The target is a bacterial Pleckstrin homology domain-containing protein.

Target sequence: MFKGIKIVGLVEETVGKNEERYGFLIQDNETVQLEYKTIRDMLILTNKRLISIDIQGLRGKKAEFFCLPYSKITAFAVETAGTFDLDAEFKIWASGLGELEYQFLKGTDVKKIATLLSSDL

Starting antibody Fv, with heavy (HC) and light (LC) chains each numbered sequentially: VH: QVQLVQSGAEVKKPGASVKVSCKAFGYTFTEGTIHWVRQAPGQGLEWVGWIVPYSGGTNYAQKFQGRVTMTRDTSISTAYMELSRLRSDDTAVYYCARRQPGLFELDIWGQGTMVTVSS VL: DIQMTQSPSSVSASVGDRVTIACRASESIVDFLNWYQQRPGKAPQLLIYAADALQSGVPSRFSGSGSGTDFTLTINSLQPEDFATYYCQQDLDTVYTFGGGTKLEIK

Co-folded model of the target and the binder:
């Protein structure tokens, strides 16, 4: 059963830097728009969908690729850094899937993500 | 079964270029990544770079930037590595190896291609 | 780039011995560490991935351990066919790097 996603510590990367890890999923008419990475996990935003790559902790023997088409998103929320040194937070809801949470290092321009999702909804 | 078959040995003069091929069998070529690794005589393994066959995207070790070009032809499931301005210390066996999608390790290796650079 | 340091560079041992090979990364690679076996004149073959997972077909006398920066490959009850060079390699970064290798000589 799907239990939602939480990835913390995302840092913006040059698009394509990690293409070796996700490129097999990208379709002919699909373009990567934004790319983010932690030490091992990734968030890839294309013109069609969100791709979340979760690599299992110390057992890093397998990666999970979660794909969410933008057309299936019911809502999203952006939470800026609070009163304490918290990272920017981005939450997404899709019917039947619950909450997906992505937290970015302080100073990350999460407006790019909100703009991308708004233009495709 | 799954295998990578490389082109035959090459003998080149300093200053020339060499292009090594790596043909994939038994799996969908565009779903994996091809890495190139070389080994000079009596030496260890040295990573050269990778190519994503689907897009043609590449990344090269800094040592080879400007001298190596990796390409592929998806219609014949073949990857290529071209190394230019050869010098004697480029003498090595050049291997191609694949990485499966969703995994990270190099699980299948080609048989290797000996490139000898001598005057 | 993440530097990988192997030790020893060579080791001699007898059939039936236990051999341990060390690999150290210049920064934490979590468990993104692979071990390869290369027999003389042959291409490398994957033995262990993700620090401790045996590749299909690899005998159980091989084991891997470690996380972070320090890793080991252990061969229990050494066999004649284990005469080879062993390499560690990190795949946390898409710029892959190898250790210098450990040559295992069997007497």
């Amino acid at each position: 059963m799907f239990k939602g996603i939480k990835i913390v510590g995302l840092v913006e990367e040059t698009v394509g830097k990690n293409e070796e890890r996700y490129g097999f999923l990208i379709q002919d008419n699909e373009t990567v728009q934004l790319e983010y990475k932690t030490i091992r996990d990734m968030l890839i935003l294309t013109n069609k969908r969100l791709i979340s790559i979760d690599i299992q902790g110390l057992r890093g023997k397998k990666a999970e690729f979660f794909c969410l088409p933008y057309s299936k998103i019911t809502a999203f929320a952006v939470e800026t850094a609070g009163t304490f040194d918290l990272d920017a937070e981005f939450k997404i809801w899709a019917s039947g899937l619950g909450e997906l949470e992505y937290q970015f290092l302080k100073g990350t321009d999460v407006k790019k993500i909100a703009t991308l999702l708004s233009s495709d909804l | 079964q799954v295998q990578l078959v490389q082109s035959g040995a090459e003998v080149k003069k300093p200053g020339a270029s060499v292009k090594v091929s790596c043909k994939a069998f038994g799996y969908t070529f565009t779903e994996g990544t091809i890495h190139w690794v070389r080994q000079a005589p009596g030496q260890g393994l040295e990573w050269v770079g990778w190519i994503v066959p689907y897009s043609g995207g590449t990344n090269y070790a800094q040592k080879f930037q400007g001298r190596v070009t990796m390409t592929r032809d998806t219609s014949i499931s073949t990857a290529y590595m071209e190394l230019s301005r050869l010098r004697s210390d480029d003498t090595a066996v050049y291997y191609c190896a694949r990485r499966q999608p969703g995994l990270f390790e190099l699980d299948i290796w080609g048989q290797g291609t000996m490139v000898t650079v001598s005057s | 780039d993440i530097q990988m340091t192997q030790s020893p560079s060579s080791v001699s041992a007898s059939v039936g011995d236990r051999v341990t090979i060390a690999c150290r990364a210049s920064e934490s690679i979590v468990d993104f560490l692979n071990w390869y076996q290369q027999r003389p004149g042959k291409a490398p073959q994957l033995l262990i991935y993700a620090a401790d997972a045996l590749q299909s077909g690899v005998p159980s006398r091989f084991s891997g351990s470690g996380s972070g920066t320090d890793f080991t490959l252990t061969i229990n009850s050494l066999q004649p066919e284990d005469f080879a060079t062993y390499y560690c390699q990190q795949d946390l970064d898409t710029v892959y790097t190898f250790g210098g290798g450990t040559k295992l000589e069997i007497k």

Every structure and binding effect described here is computed, not measured.

What happens with LC Leu92→Val/Thr94→Ala, when the leucine lies against target Ile39 and Arg40 and the threonine against target Asn18 and Arg21? Predicted binding holds about level, so the starting design remains the parent, the best design so far. LC Val92 keeps target Ile39 and hydrogen-bonds through its backbone to target Lys37, while LC Ala94 meets target Lys17. Smaller side chains seem tolerated here.

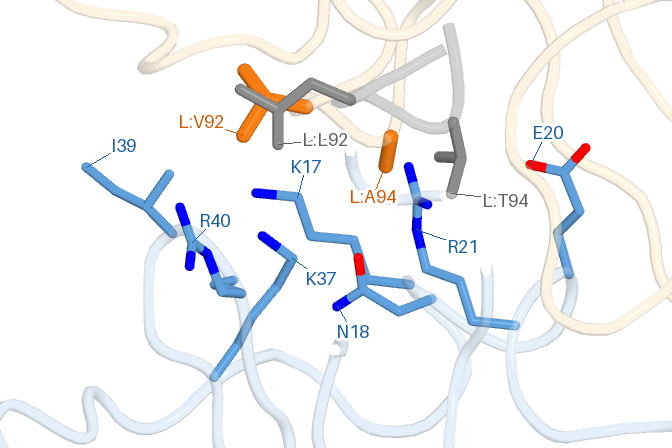
LC Leu92→Val/Thr94→Ala, with old side chains gray, new ones orange, and target residues including Lys17, Arg21 and Ile39 blue. These views use one predicted model apiece and draw its polar contacts as dashes; the text counts only contacts that most of the models share.

HC Arg99 forms a salt bridge with target Glu20, and the backbone of LC Asp91 hydrogen-bonds to target Arg21. What does HC Arg99→Glu/LC Asp91→Trp do? It roughly matches the parent in silico and is set aside. The backbone bond survives, but HC Glu99 puts a like charge beside target Glu20, which loses its bond to HC His35. These contacts do not explain the even result.

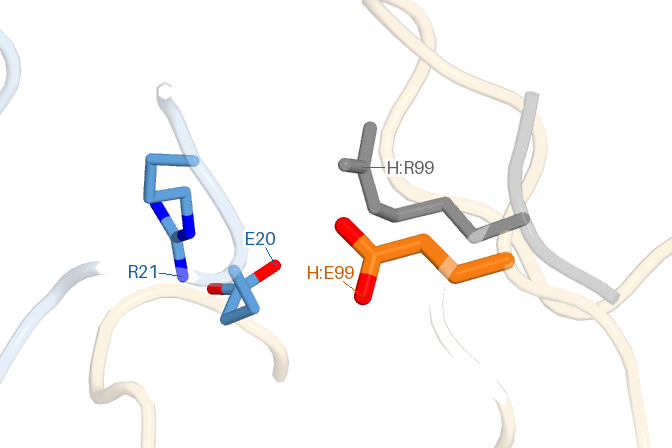
HC Arg99→Glu beside target Glu20 and Arg21.

How does HC Pro101→Val/LC Ala50→Asp fare, given that the proline rests on target Phe24 and the alanine on target Gly60 and Lys61? It underperforms in silico and yields no reliable bound structure. Losing proline's rigidity or adding charge at a close contact could be responsible, but the trial cannot separate them.

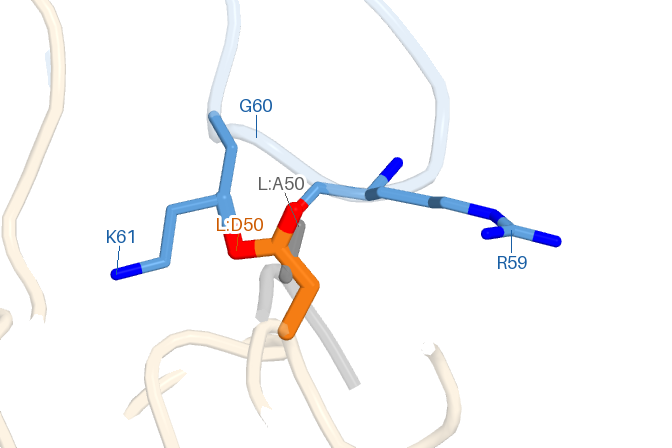
LC Ala50→Asp near target Arg59, Gly60 and Lys61.

What follows from HC Trp50→Ala, which removes a ring lying against target Glu20? The change is predicted to diminish binding. The modelled complex is too uncertain to read, though alanine probably leaves a gap beside the glutamate.

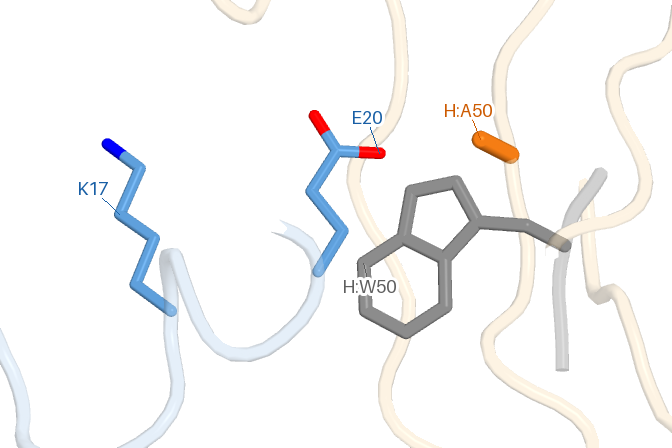
HC Trp50→Ala with target Lys17 and Glu20.

Does HC Glu31→Leu matter, at a position that only grazes target Phe24? Predicted binding hardly moves, and the parent stays. Leucine also just brushes that ring, so despite small shifts elsewhere, this position appears peripheral.

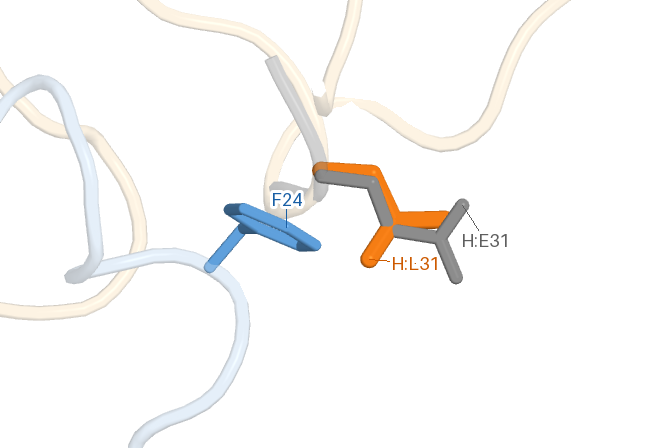
HC Glu31→Leu near target Phe24.

What if HC Arg99→Gly removes the side chain that pairs with target Glu20 and hydrogen-bonds to its backbone? This variant underperforms in silico, with no dependable placement on the target. Since glutamate was tolerated here alongside another change, lost bulk or a floppier CDR-H3 loop is a likelier cause than lost charge alone.

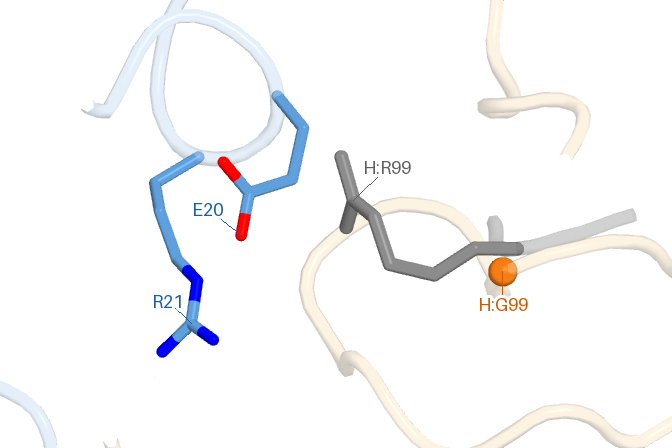
HC Arg99→Gly beside target Glu20 and Arg21.

HC Gly102 skims target Phe24, Lys62, Ala63 and Phe65, while LC Thr94 contacts target Asn18 and Arg21. How does HC Gly102→Arg/LC Thr94→Arg compare with the parent? The pair is predicted to diminish binding, and its contacts cannot be assigned with confidence. Either arginine might be crowded, or repelled by nearby positive target residues.

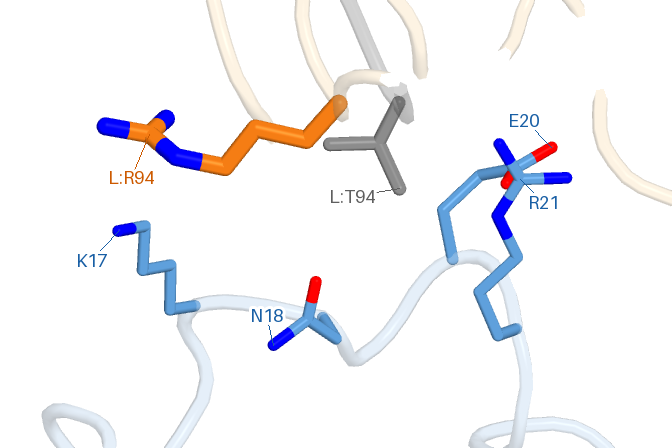
LC Thr94→Arg with target Lys17, Asn18, Glu20 and Arg21.

What comes of HC Tyr54→Asn in CDR-H2, where tyrosine touches target Ile26 and Gln27 and hydrogen-bonds to target Asp28? The variant outperforms the parent in silico and takes its place. HC Asn54 hydrogen-bonds to the backbone of target Gly23, Phe24 and Ile26 and nestles against Phe24. A backbone bond also appears between HC Gly102 and target Ala63. The short amide seems well matched to backbone groups exposed at the end of the target's helix.

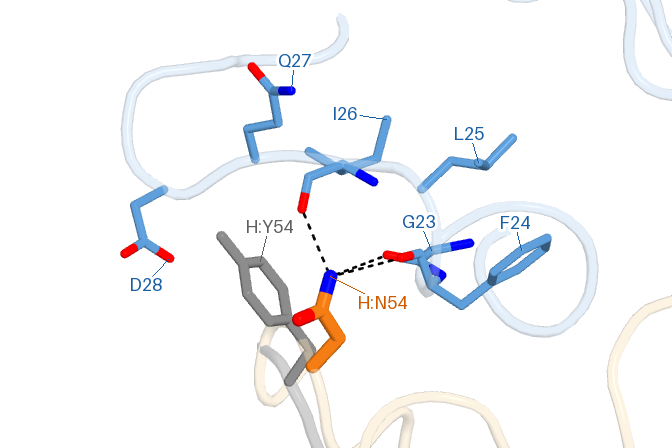
HC Tyr54→Asn along target Gly23 through Asp28.

HC Ser55 hydrogen-bonds to target Glu19, and HC Leu103 lightly touches target Lys61. What is the effect of HC Ser55→Thr/Leu103→Arg? It is predicted to boost binding, and both changes are carried forward. HC Thr55 keeps the bond and adds packing against target Gly23 and Ile26, while HC Arg103 only skims target Gly60. Threonine's extra methyl group is a plausible cause, although neither change is tested alone.

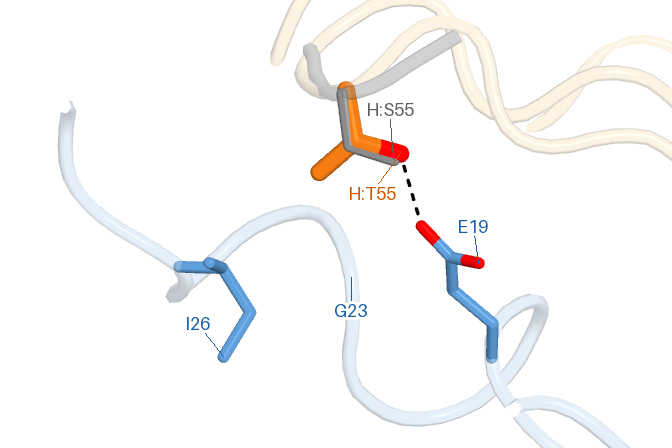
HC Ser55→Thr with target Glu19, Gly23 and Ile26.

What about HC Asn54→Trp/LC Asp93→Trp, replacing the backbone-bonding amide and an aspartate that scarcely reaches target Arg21? This design underperforms in silico by a wide margin. HC Trp54 still touches target Phe24 but retains only the backbone bond to Ile26. LC Trp93 spreads across target Asn18, Arg21, Lys37, Ile39, Arg40 and Met42. Lost hydrogen bonds or strain from either bulky ring may outweigh the added contact.

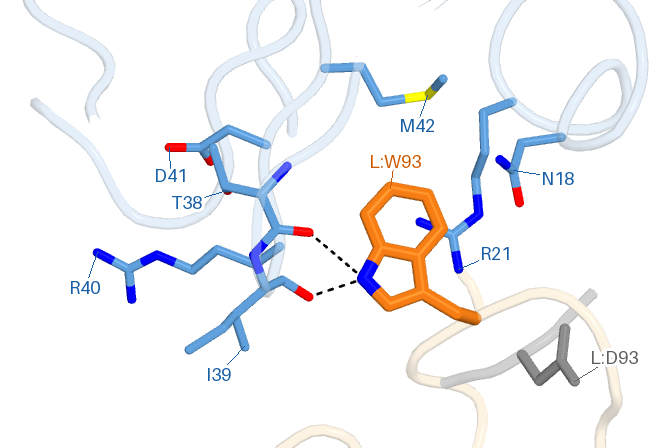
LC Asp93→Trp among target Asn18, Arg21, Ile39, Arg40 and Met42.

In the current parent, LC Thr94 touches target Asn18 and Arg21 and hydrogen-bonds to the backbone of target Lys17. What does LC Thr94→Arg do alone? It is predicted to diminish binding. The arginine lies against positively charged target Lys17, and LC Asp91 loses its backbone bond to target Arg21. Repulsion is a likely reason, consistent with both the earlier arginine pair and the tolerated alanine.

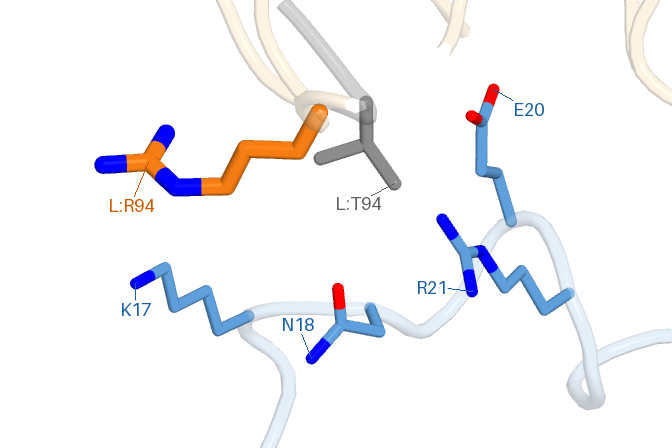
LC Thr94→Arg near target Lys17, Asn18, Glu20 and Arg21.

How does HC Val52→Gln play out, where valine sits against target Glu19 and Gly23? The result is a near tie in silico, so valine stays. Glutamine keeps only the Gly23 contact, but HC Thr55 now packs against target Glu19, perhaps compensating.

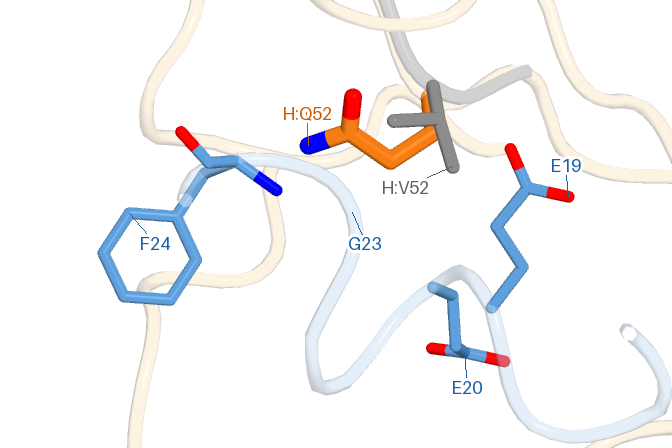
HC Val52→Gln with target Glu19, Glu20, Gly23 and Phe24.

LC Asp31 forms a salt bridge with target Arg40 and touches target Leu58, while LC Asp52 pairs with target Arg59. What happens with LC Asp31→Lys/Asp52→Lys? The double reversal underperforms in silico. LC Lys31 merely brushes target Leu58, and LC Lys52 finds no lasting partner. Both salt bridges are gone, suggesting that this basic patch prefers acidic neighbors.

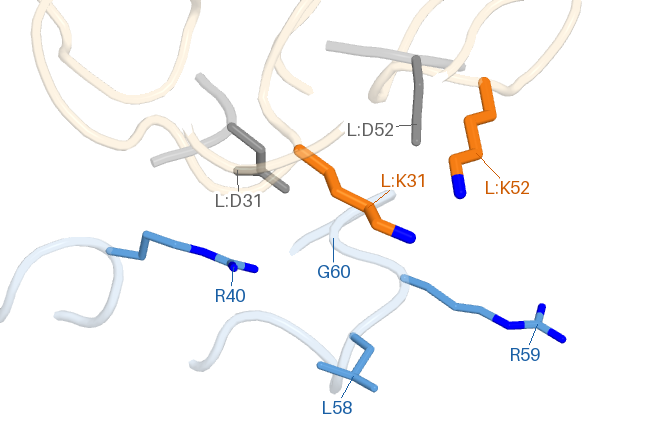
LC Asp31→Lys/Asp52→Lys near target Arg40, Leu58 and Arg59.

What does HC Gly102→Met/LC Tyr96→Arg bring, when the glycine hardly reaches target Ala63 and Phe65 and the tyrosine hydrogen-bonds to target Glu20? Together they are predicted to boost binding, and this design becomes the parent. HC Met102 settles against target Phe24, Ile53, Ala63, Glu64 and Phe65. LC Arg96 forms a salt bridge with target Glu20, which also gains hydrogen bonds from HC Trp50 and LC Thr94. Covering a largely hydrophobic patch and pairing a charge could both contribute, in unknown shares.

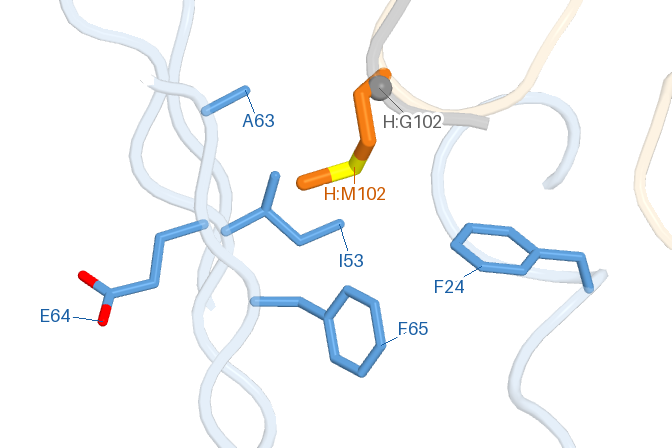
HC Gly102→Met among target Phe24, Ile53, Ala63, Glu64 and Phe65.

HC Trp50 now lies against target Glu19 and Glu20 and hydrogen-bonds to the latter. How does HC Trp50→His compare? Histidine underperforms in silico. It still touches target Glu20, but the Glu19 contact disappears, as do the bonds to Glu20 from this position and LC Thr94. As with alanine, the smaller side chain probably cannot span the site.

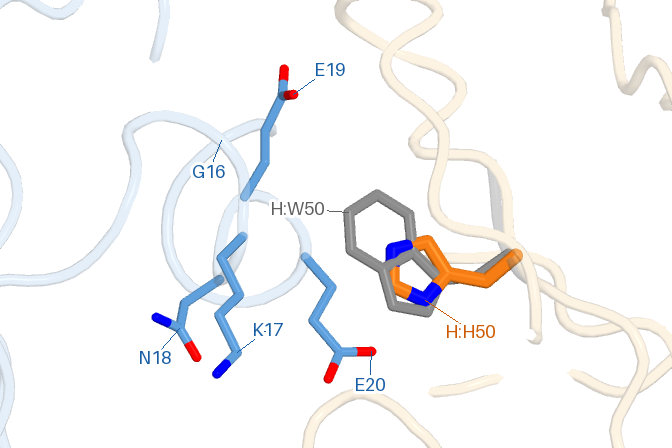
HC Trp50→His along target Gly16 through Glu20.

HC Thr55 hydrogen-bonds to target Glu19 and touches target Gly23 and Ile26, while LC Arg96 pairs with target Glu20. What results from HC Thr55→Asn/LC Arg96→Lys? The changes are predicted to diminish binding. The hydrogen bond and salt bridge both persist, but HC Asn55 lacks threonine's packing. That loss may be the cause, or lysine may fit less well than arginine's broad, flat tip.

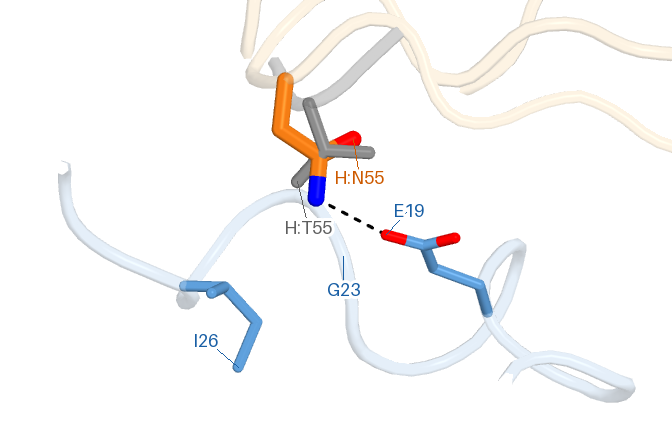
HC Thr55→Asn with target Glu19, Gly23 and Ile26.

The best design overall carries HC Tyr54→Asn/Ser55→Thr/Gly102→Met/Leu103→Arg and LC Tyr96→Arg. It far outperforms the start in silico, though its interface is modelled with only moderate confidence.

Its sequence: VH: QVQLVQSGAEVKKPGASVKVSCKAFGYTFTEGTIHWVRQAPGQGLEWVGWIVPNTGGTNYAQKFQGRVTMTRDTSISTAYMELSRLRSDDTAVYYCARRQPMRFELDIWGQGTMVTVSS VL: DIQMTQSPSSVSASVGDRVTIACRASESIVDFLNWYQQRPGKAPQLLIYAADALQSGVPSRFSGSGSGTDFTLTINSLQPEDFATYYCQQDLDTVRTFGGGTKLEIK

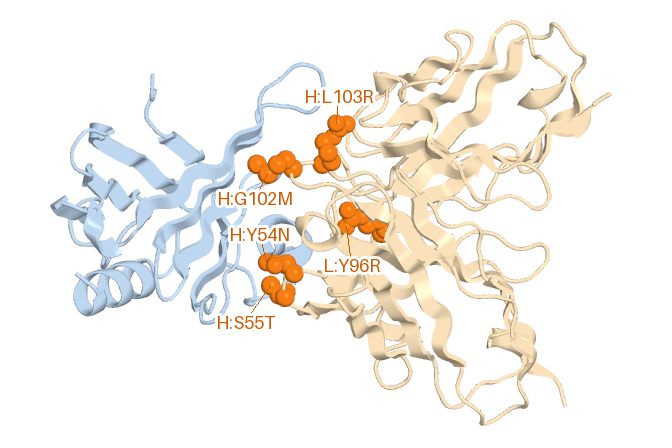
The whole final complex, with the target pale blue, the binder pale orange and side chains that differ from the start as orange spheres.

The predictions favor a binder that surrounds target Glu20 with hydrogen-bond donors and positive charge: tryptophan at HC 50 and arginine at LC 96, joined by HC Thr33, His35 and Arg99. At the end of the target's helix they favor compact polar residues, with asparagine at HC 54 to bond to the backbone and threonine at HC 55 to both bond and pack. Nonpolar HC Pro101, Met102 and Phe104 suit the surface around target Phe24, Ile53, Ile55 and Phe65, while aspartates at LC 31 and 52 suit target Arg40 and Arg59.

The predictions disfavor shrinking HC Trp50, glycine at HC 99 and arginine at LC 94. On the evidence of paired changes only, they also argue against lysines at LC 31 and 52 and tryptophans at HC 54 and LC 93.